# Substitutions in a nanobody against a Methanobrevibacter HEAT repeat protein

The nanobody covered a largely helical surface of a HEAT repeat protein from Methanobrevibacter, where aromatic and aliphatic side chains lay among acidic and basic ones. All structures and binding effects described here were computed, not measured, so however plausible, they remain predictions.

Target sequence: MKLSELFKGSSDFEEKSKEVDCIADLDILKEIAKSDPDYRIRMKAVMRISDDPFLNDIVLNDSNRNVKIAALDNLTNQKYLEGIAKSHPNSHVRIYAIDKIEDESVLNYIAENDSNRSVKDAALKKIKKIM

Starting nanobody: EVQLVESGGGLVQPGRSLTLSCAASGFIDFPPVMGWYRQAPGKQRELVAAIRARRTLYADSVKGRFTISRDNAKNSIYLQMNSLRPEDTALYYCALGRGTLDDTGEDSVDYWGQGTQVTVSS

Modelled complex:
Amino acid sequence: MKLSELFKGSSDFEEKSKEVDCIADLDILKEIAKSDPDYRIRMKAVMRISDDPFLNDIVLNDSNRNVKIAALDNLTNQKYLEGIAKSHPNSHVRIYAIDKIEDESVLNYIAENDSNRSVKDAALKKIKKIM
Amino acid sequence: EVQLVESGGGLVQPGRSLTLSCAASGFIDFPPVMGWYRQAPGKQRELVAAIRARRTLYADSVKGRFTISRDNAKNSIYLQMNSLRPEDTALYYCALGRGTLDDTGEDSVDYWGQGTQVTVSS
Repeated sequence: MKLSELFKGSSDFEEKSKEVDCIADLDILKEIAKSDPDYRIRMKAVMRISDDPFLNDIVLNDSNRNVKIAALDNLTNQKYLEGIAKSHPNSHVRIYAIDKIEDESVLNYIAENDSNRSVKDAALKKIKKIM
Repeated sequence: EVQLVESGGGLVQPGRSLTLSCAASGFIDFPPVMGWYRQAPGKQRELVAAIRARRTLYADSVKGRFTISRDNAKNSIYLQMNSLRPEDTALYYCALGRGTLDDTGEDSVDYWGQGTQVTVSS
């Protein structure tokens, strides 16, 4: 493998990253967010999207945890956040969603019922913050 | 490797304003917390403000006077500093890490900038 081929691979991300930064068309950003093979590029696109149904789909279906967390960061609709916090199969994703939950009764439910101790502890910690 | 470059520091009179900028370059493979810390001579470095997505956190000493913002297309954050006081005099550092807004200790920071000096003096 030539040294120039290694650096060319690195510059491909940098060039594609700059191209994504220039895209204003939301439909194009959404296509990149769903389909680009490089999760770093998907994550950059997701970070610019505020469409909650779309972001919820990314949280449920993307293969990469950091892309899911980026989508979750931009989610604001409490109904989606509560569903994720209660039911998402990945406990780290549930913990991140819990930090955004406003309804104490939902947090109490999670603290009482989640199978994962760290998730239960996160819900209890969040309850203390909103009190 | 991520590089953070601050700008916008300087000497200003009390009551005036400054805007600090921090540009990030390199590969960021996680959703970041970014923020500003400051260190006055002889003091410990302390958090000033942090931002993750659309959520912000401010030190009590700067609330209502300072505003942090982010431009994801430029990979940059900004600190608008209004109503500056002599006690705001410090070296201001840009920081980037993977922690949460509830854990803003220096141990949660993965990358630091070189710092930009802000001096507030008559």

Numbering runs sequentially along each chain, without an antibody scheme. Each candidate was made from, and compared with, the best design up to that point, called the parent sequence.

## CDR2 and CDR1 around target Ile69 and Asp73

With asparagine in place of Arg52 in CDR2, the binder was predicted to hold the target less firmly. The arginine had formed a salt bridge with target Asp73, which a shorter, neutral amide cannot reproduce. That loss was the likely cause, though the candidate could not be placed reliably.

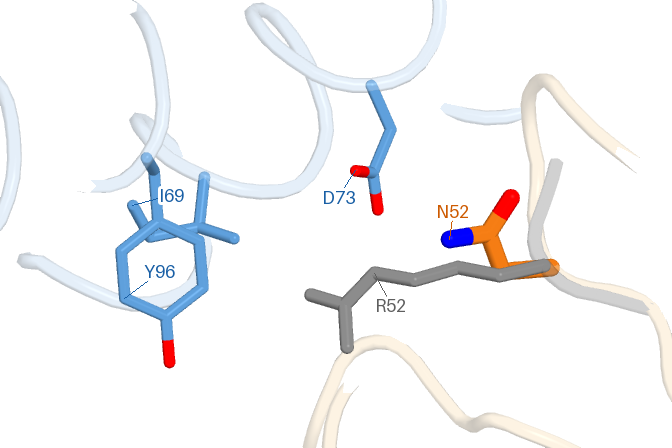
Asparagine (orange) in place of Arg52 (gray), laid onto the parent's pose, with target Ile69, Asp73 and Tyr96 in blue. Throughout, dashed lines are the polar contacts of just the one model drawn; only those that persist from model to model count as bonds in the text.

Following two CDR1 substitutions, histidine in place of Phe30 and phenylalanine in place of Pro31, predicted binding was reduced. Phe30 had only grazed target Met43 and Asn66, whereas Pro31 had nestled against those two, Ile69 and Ala70. A bulky ring may have fitted poorly there, but no dependable structure emerged, and neither change was tested alone.

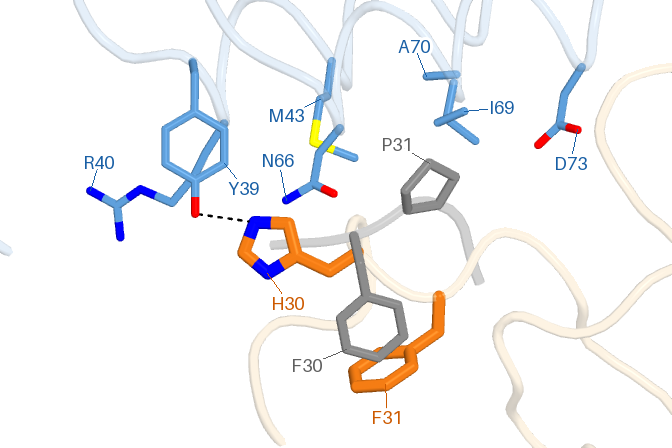
Histidine in place of Phe30 and phenylalanine in place of Pro31, with target residues including Met43, Asn66, Ile69 and Ala70.

## The patch around target Asp99, and the CDR1 flank

Arginine in place of Gly97 and serine in place of Asp102, both in CDR3, greatly improved predicted affinity. Asp102 had formed a salt bridge with target Lys129 but sat close to the like charge of target Asp99. Serine hydrogen-bonded to Asp99 and still touched Lys129, plausibly relieving repulsion. Position 97 made no lasting contact either way. Binder Arg55 and Thr100 gained contact with target Lys100 and Asp99, respectively, and the binder's Gly99 backbone hydrogen-bonded to target Tyr96. This candidate became the parent sequence.

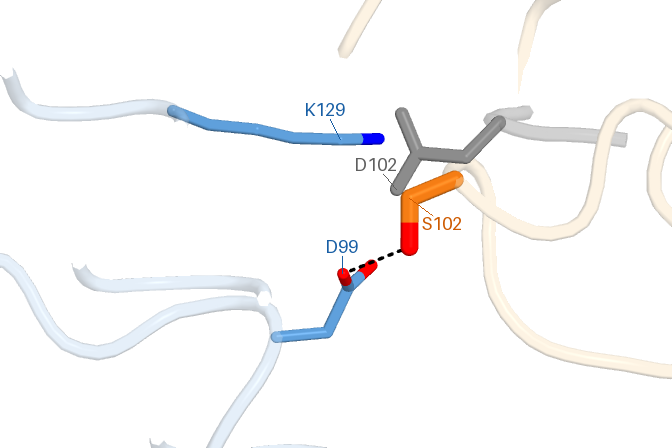
Serine in place of Asp102, with target Asp99 and Lys129.

Valine in place of both Phe30 and Thr100 was predicted to be detrimental. Val100 kept the threonine's contacts with target Ile95, Tyr96 and Asp99, and Val30 rested against target Asn66. However, binder Asp29 lost its hydrogen bond and packing with target Tyr39, suggesting a disturbed CDR1, though the two substitutions' effects could not be separated.

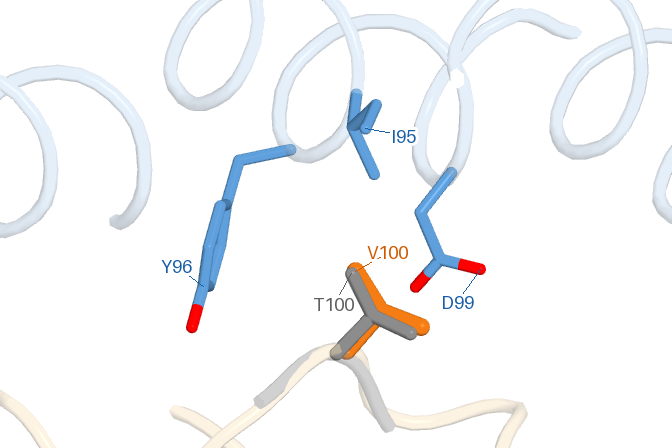
Valine in place of Thr100, with target Ile95, Tyr96 and Asp99.

With asparagine in place of Arg55 in CDR2, the modelled binder held the target far less firmly. Arginine had lain against target Asp99 and Lys100, forming a salt bridge with the aspartate. Asparagine merely brushed Lys100, apparently lacking the necessary reach and charge.

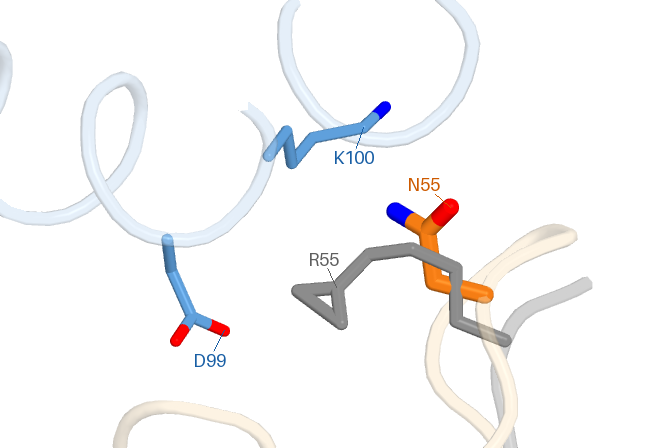
Asparagine in place of Arg55, with target Asp99 and Lys100.

Following the introduction of lysine in place of Arg55, computed binding was sharply reduced. No trustworthy pose showed what became of the bridge to target Asp99. Since lysine kept the positive charge, arginine's longer reach and flat guanidinium group, with its several hydrogen-bond donors, probably mattered.

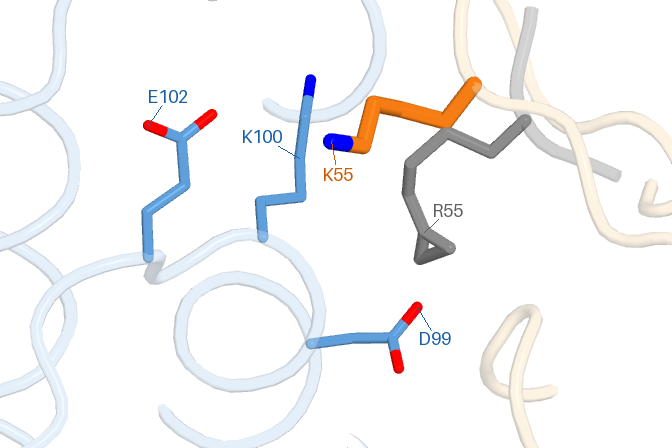
Lysine in place of Arg55, with target Asp99, Lys100 and Glu102.

## The CDR1 and CDR3 footprints

Lysine in place of Phe27, together with histidine in place of Pro31, greatly weakened predicted affinity. Phe27 had leaned on target Phe13, Arg40, Met43 and Lys44, while lysine found no stable partner, perhaps repelled by the basic residues. His31 left the proline's site for target Met47 and Asp73, hydrogen-bonding to the latter. New hydrogen bonds from binder Arg54 to target Asn74, and from the Ser102 backbone to target Lys129, evidently did not compensate.

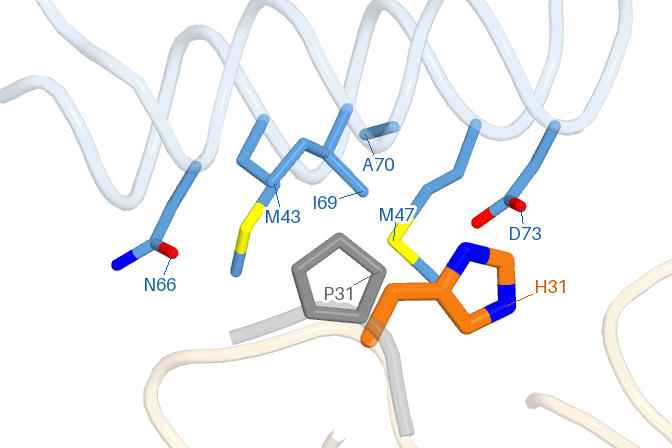
Histidine in place of Pro31, with target Met43, Met47, Asn66, Ile69, Ala70 and Asp73.

Glycine in place of Asp29 plus arginine in place of Thr100 was expected to be highly detrimental to binding. Asp29 had hydrogen-bonded to target Tyr39 and, through its backbone, Asn66, while Thr100 had fitted against target Ile95, Tyr96 and Asp99. Glycine may have loosened CDR1, or arginine crowded CDR3, but the complex was too uncertain to tell.

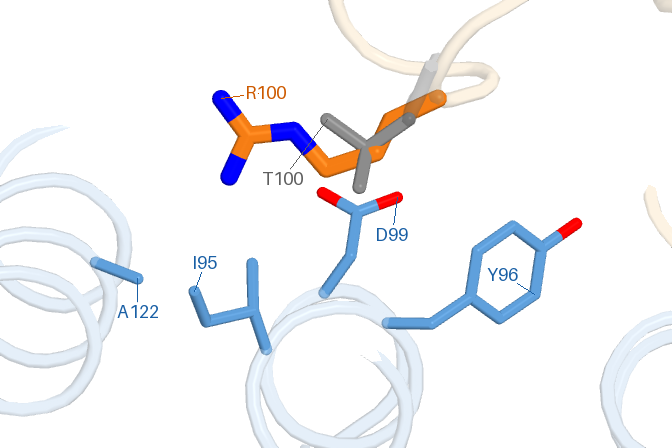
Arginine in place of Thr100, with target Ile95, Tyr96, Asp99 and Ala122.

With lysine in place of Ser102, the binder's predicted grip was much weaker. The hydrogen bond to target Asp99 disappeared, and the lysine only skimmed target Lys129, possibly because of their like charges. The binder shifted, losing the bond from Gly99 to target Tyr96 and the contacts of Thr100 with Tyr96 and Asp99. Binder Arg52 and Asn72 gained hydrogen bonds to target Tyr96 and the Met47 backbone, respectively, without making up the difference.

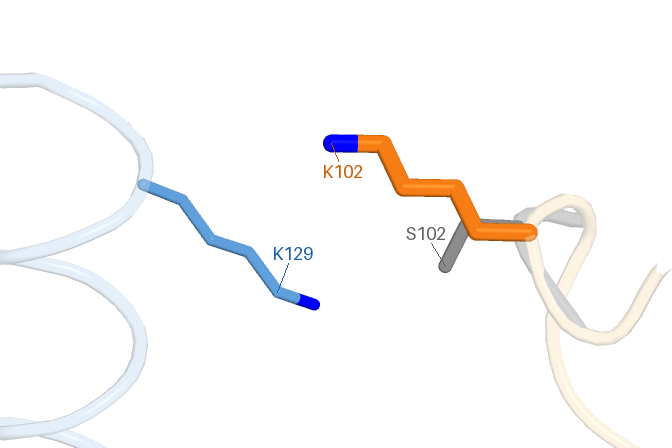
Lysine in place of Ser102 near target Lys129, with the parent binder laid onto the new pose.

After isoleucine was put in place of Leu101 and lysine in place of Ser102, computed binding fell steeply. In the parent sequence, both Ser102 and the Leu101 backbone had hydrogen-bonded to target Asp99. This candidate had no reliable placement, and since the lysine alone had been so costly, it revealed little about isoleucine.

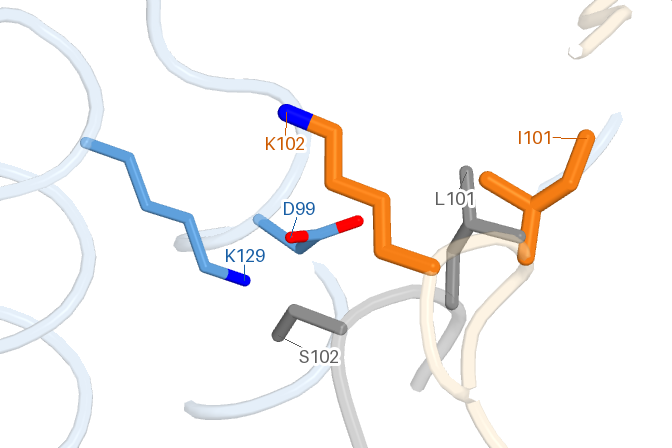
Isoleucine in place of Leu101 and lysine in place of Ser102, with target Asp99 and Lys129.

## Loop positions in and around the contact surface

Threonine in place of Val33 in CDR1 improved predicted affinity. The substitution exchanged a methyl group for a hydroxyl while keeping the branched shape. Neither residue touched the target consistently, so the contacts did not explain the gain. Thr33 was carried forward in the new parent sequence.

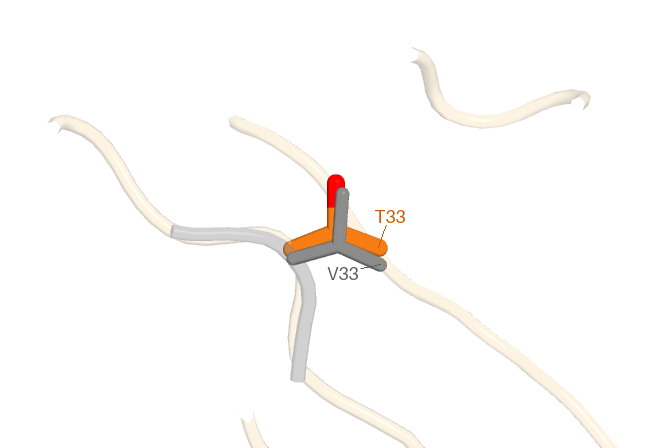
Threonine in place of Val33, with no target residue close enough to draw.

Lysine in place of Ala53 in CDR2 was predicted to harm binding. It kept alanine's contact with target Asp73 and added a hydrogen bond to target Asn74, but binder Arg52 lost its packing against Asp73. The longer, positive side chain may have jostled its neighbour.

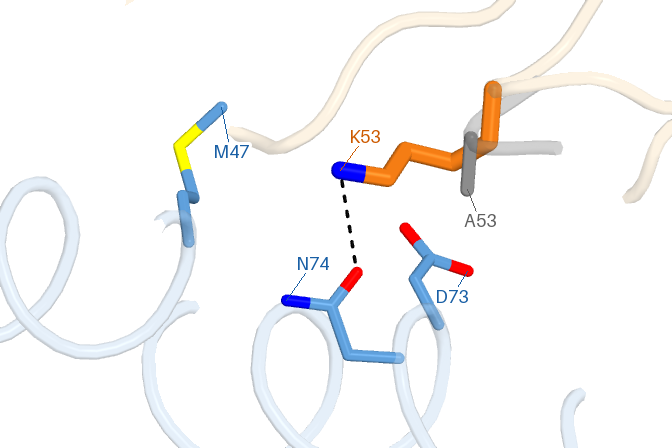
Lysine in place of Ala53, with target Met47, Asp73 and Asn74.

With isoleucine in place of Thr100, the modelled binder held the target about as firmly. Both branched side chains met target Ile95, Tyr96 and Asp99, suggesting that the hydroxyl was dispensable. The parent sequence kept threonine.

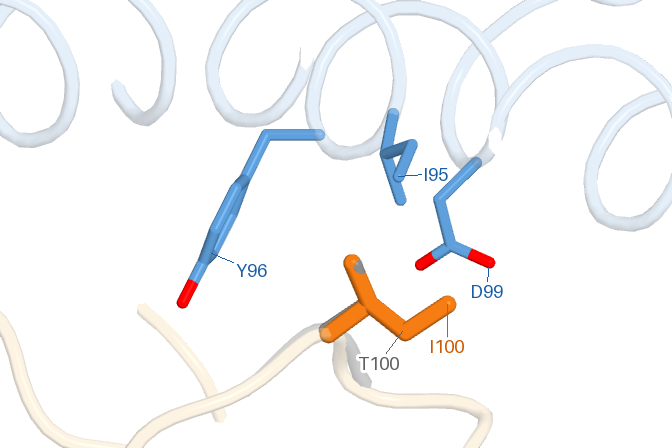
Isoleucine in place of Thr100, with target Ile95, Tyr96 and Asp99.

Following a return to glycine in place of Arg97, predicted binding was essentially unaltered. Neither residue engaged the target steadily. The backbone hydrogen bond to target Tyr96 passed from binder Gly99 to Arg98, the Ser102 backbone bonded to target Asp99, and binder Asp103 formed a salt bridge with target Lys125, while Arg55 lost its packing against Asp99. Arg97 was retained, but the result pointed to Ser102 as the main source of their earlier joint gain.

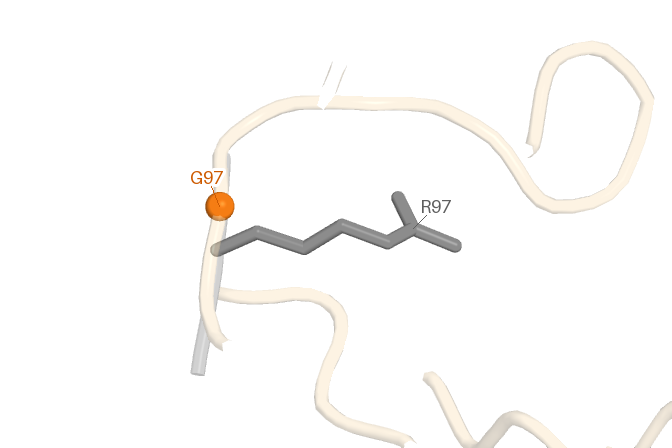
Glycine in place of Arg97, with no target residue close enough to draw.

Lysine in place of Arg52, combined with arginine in place of Ser102, weakened computed affinity. Lys52 preserved the contacts with target Asp73 and Tyr96, including the salt bridge. Arg102 formed its own bridge with target Asp99 but brought positive charge near target Lys126 and Lys129. Repulsion there was plausible, although neither substitution was isolated.

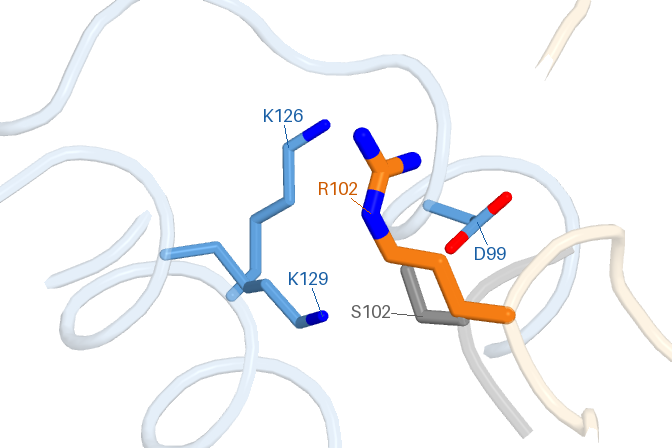
Arginine in place of Ser102, with target Asp99, Lys126 and Lys129.

Glutamate in place of Asp110 in CDR3 was predicted to be roughly neutral for binding. The charge was conserved and neither side chain had a persistent target partner. The parent sequence stayed as it was.

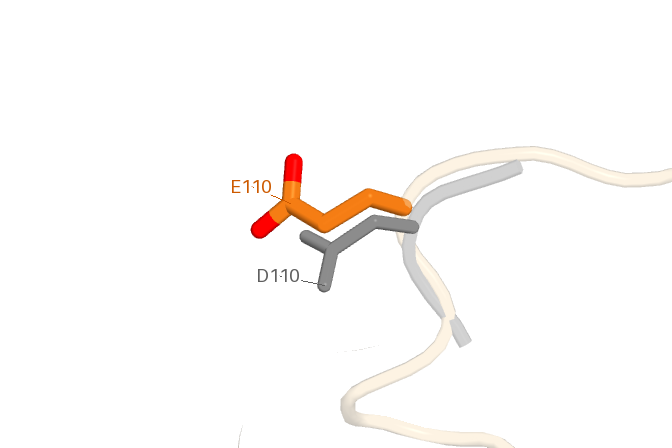
Glutamate in place of Asp110, with no target residue close enough to draw.

## The whole interface

The best design overall carried threonine in place of Val33, arginine in place of Gly97 and serine in place of Asp102. Its predicted binding was far better than that of the start, and its interface was modelled with confidence.

Final nanobody: EVQLVESGGGLVQPGRSLTLSCAASGFIDFPPTMGWYRQAPGKQRELVAAIRARRTLYADSVKGRFTISRDNAKNSIYLQMNSLRPEDTALYYCALRRGTLSDTGEDSVDYWGQGTQVTVSS

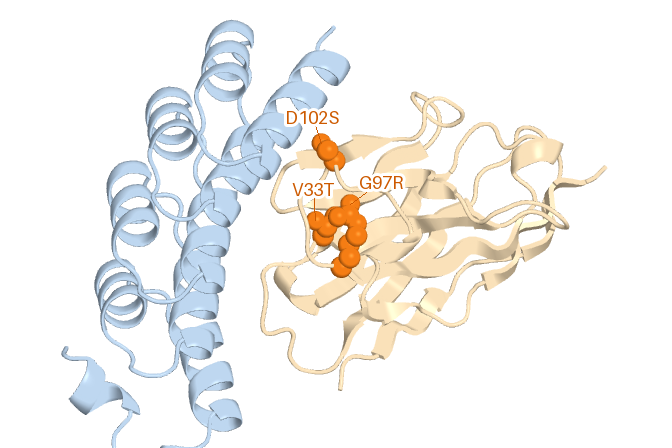
The final complex, with the target pale blue, the binder pale orange and the side chains that differ from the start as orange spheres.

In CDR1, the predictions favored aromatic Phe27 against target Phe13, Arg40 and Lys44, a hydrogen-bonding Asp29 at target Tyr39, and compact Pro31 among target Met43, Asn66, Ile69 and Ala70, although these were only changed in paired substitutions. They also favored Thr33, for reasons the contacts left open. In CDR2, they preferred arginines at 52 and 55, facing target Asp73 and Asp99, with small alanine at 53. In CDR3, they accepted threonine or isoleucine at 100 and preferred small, neutral serine at 102, between target Asp99 and Lys129. They argued against either charge at 102, lysine at 53 or 55, and trading established packing for extra hydrogen bonds.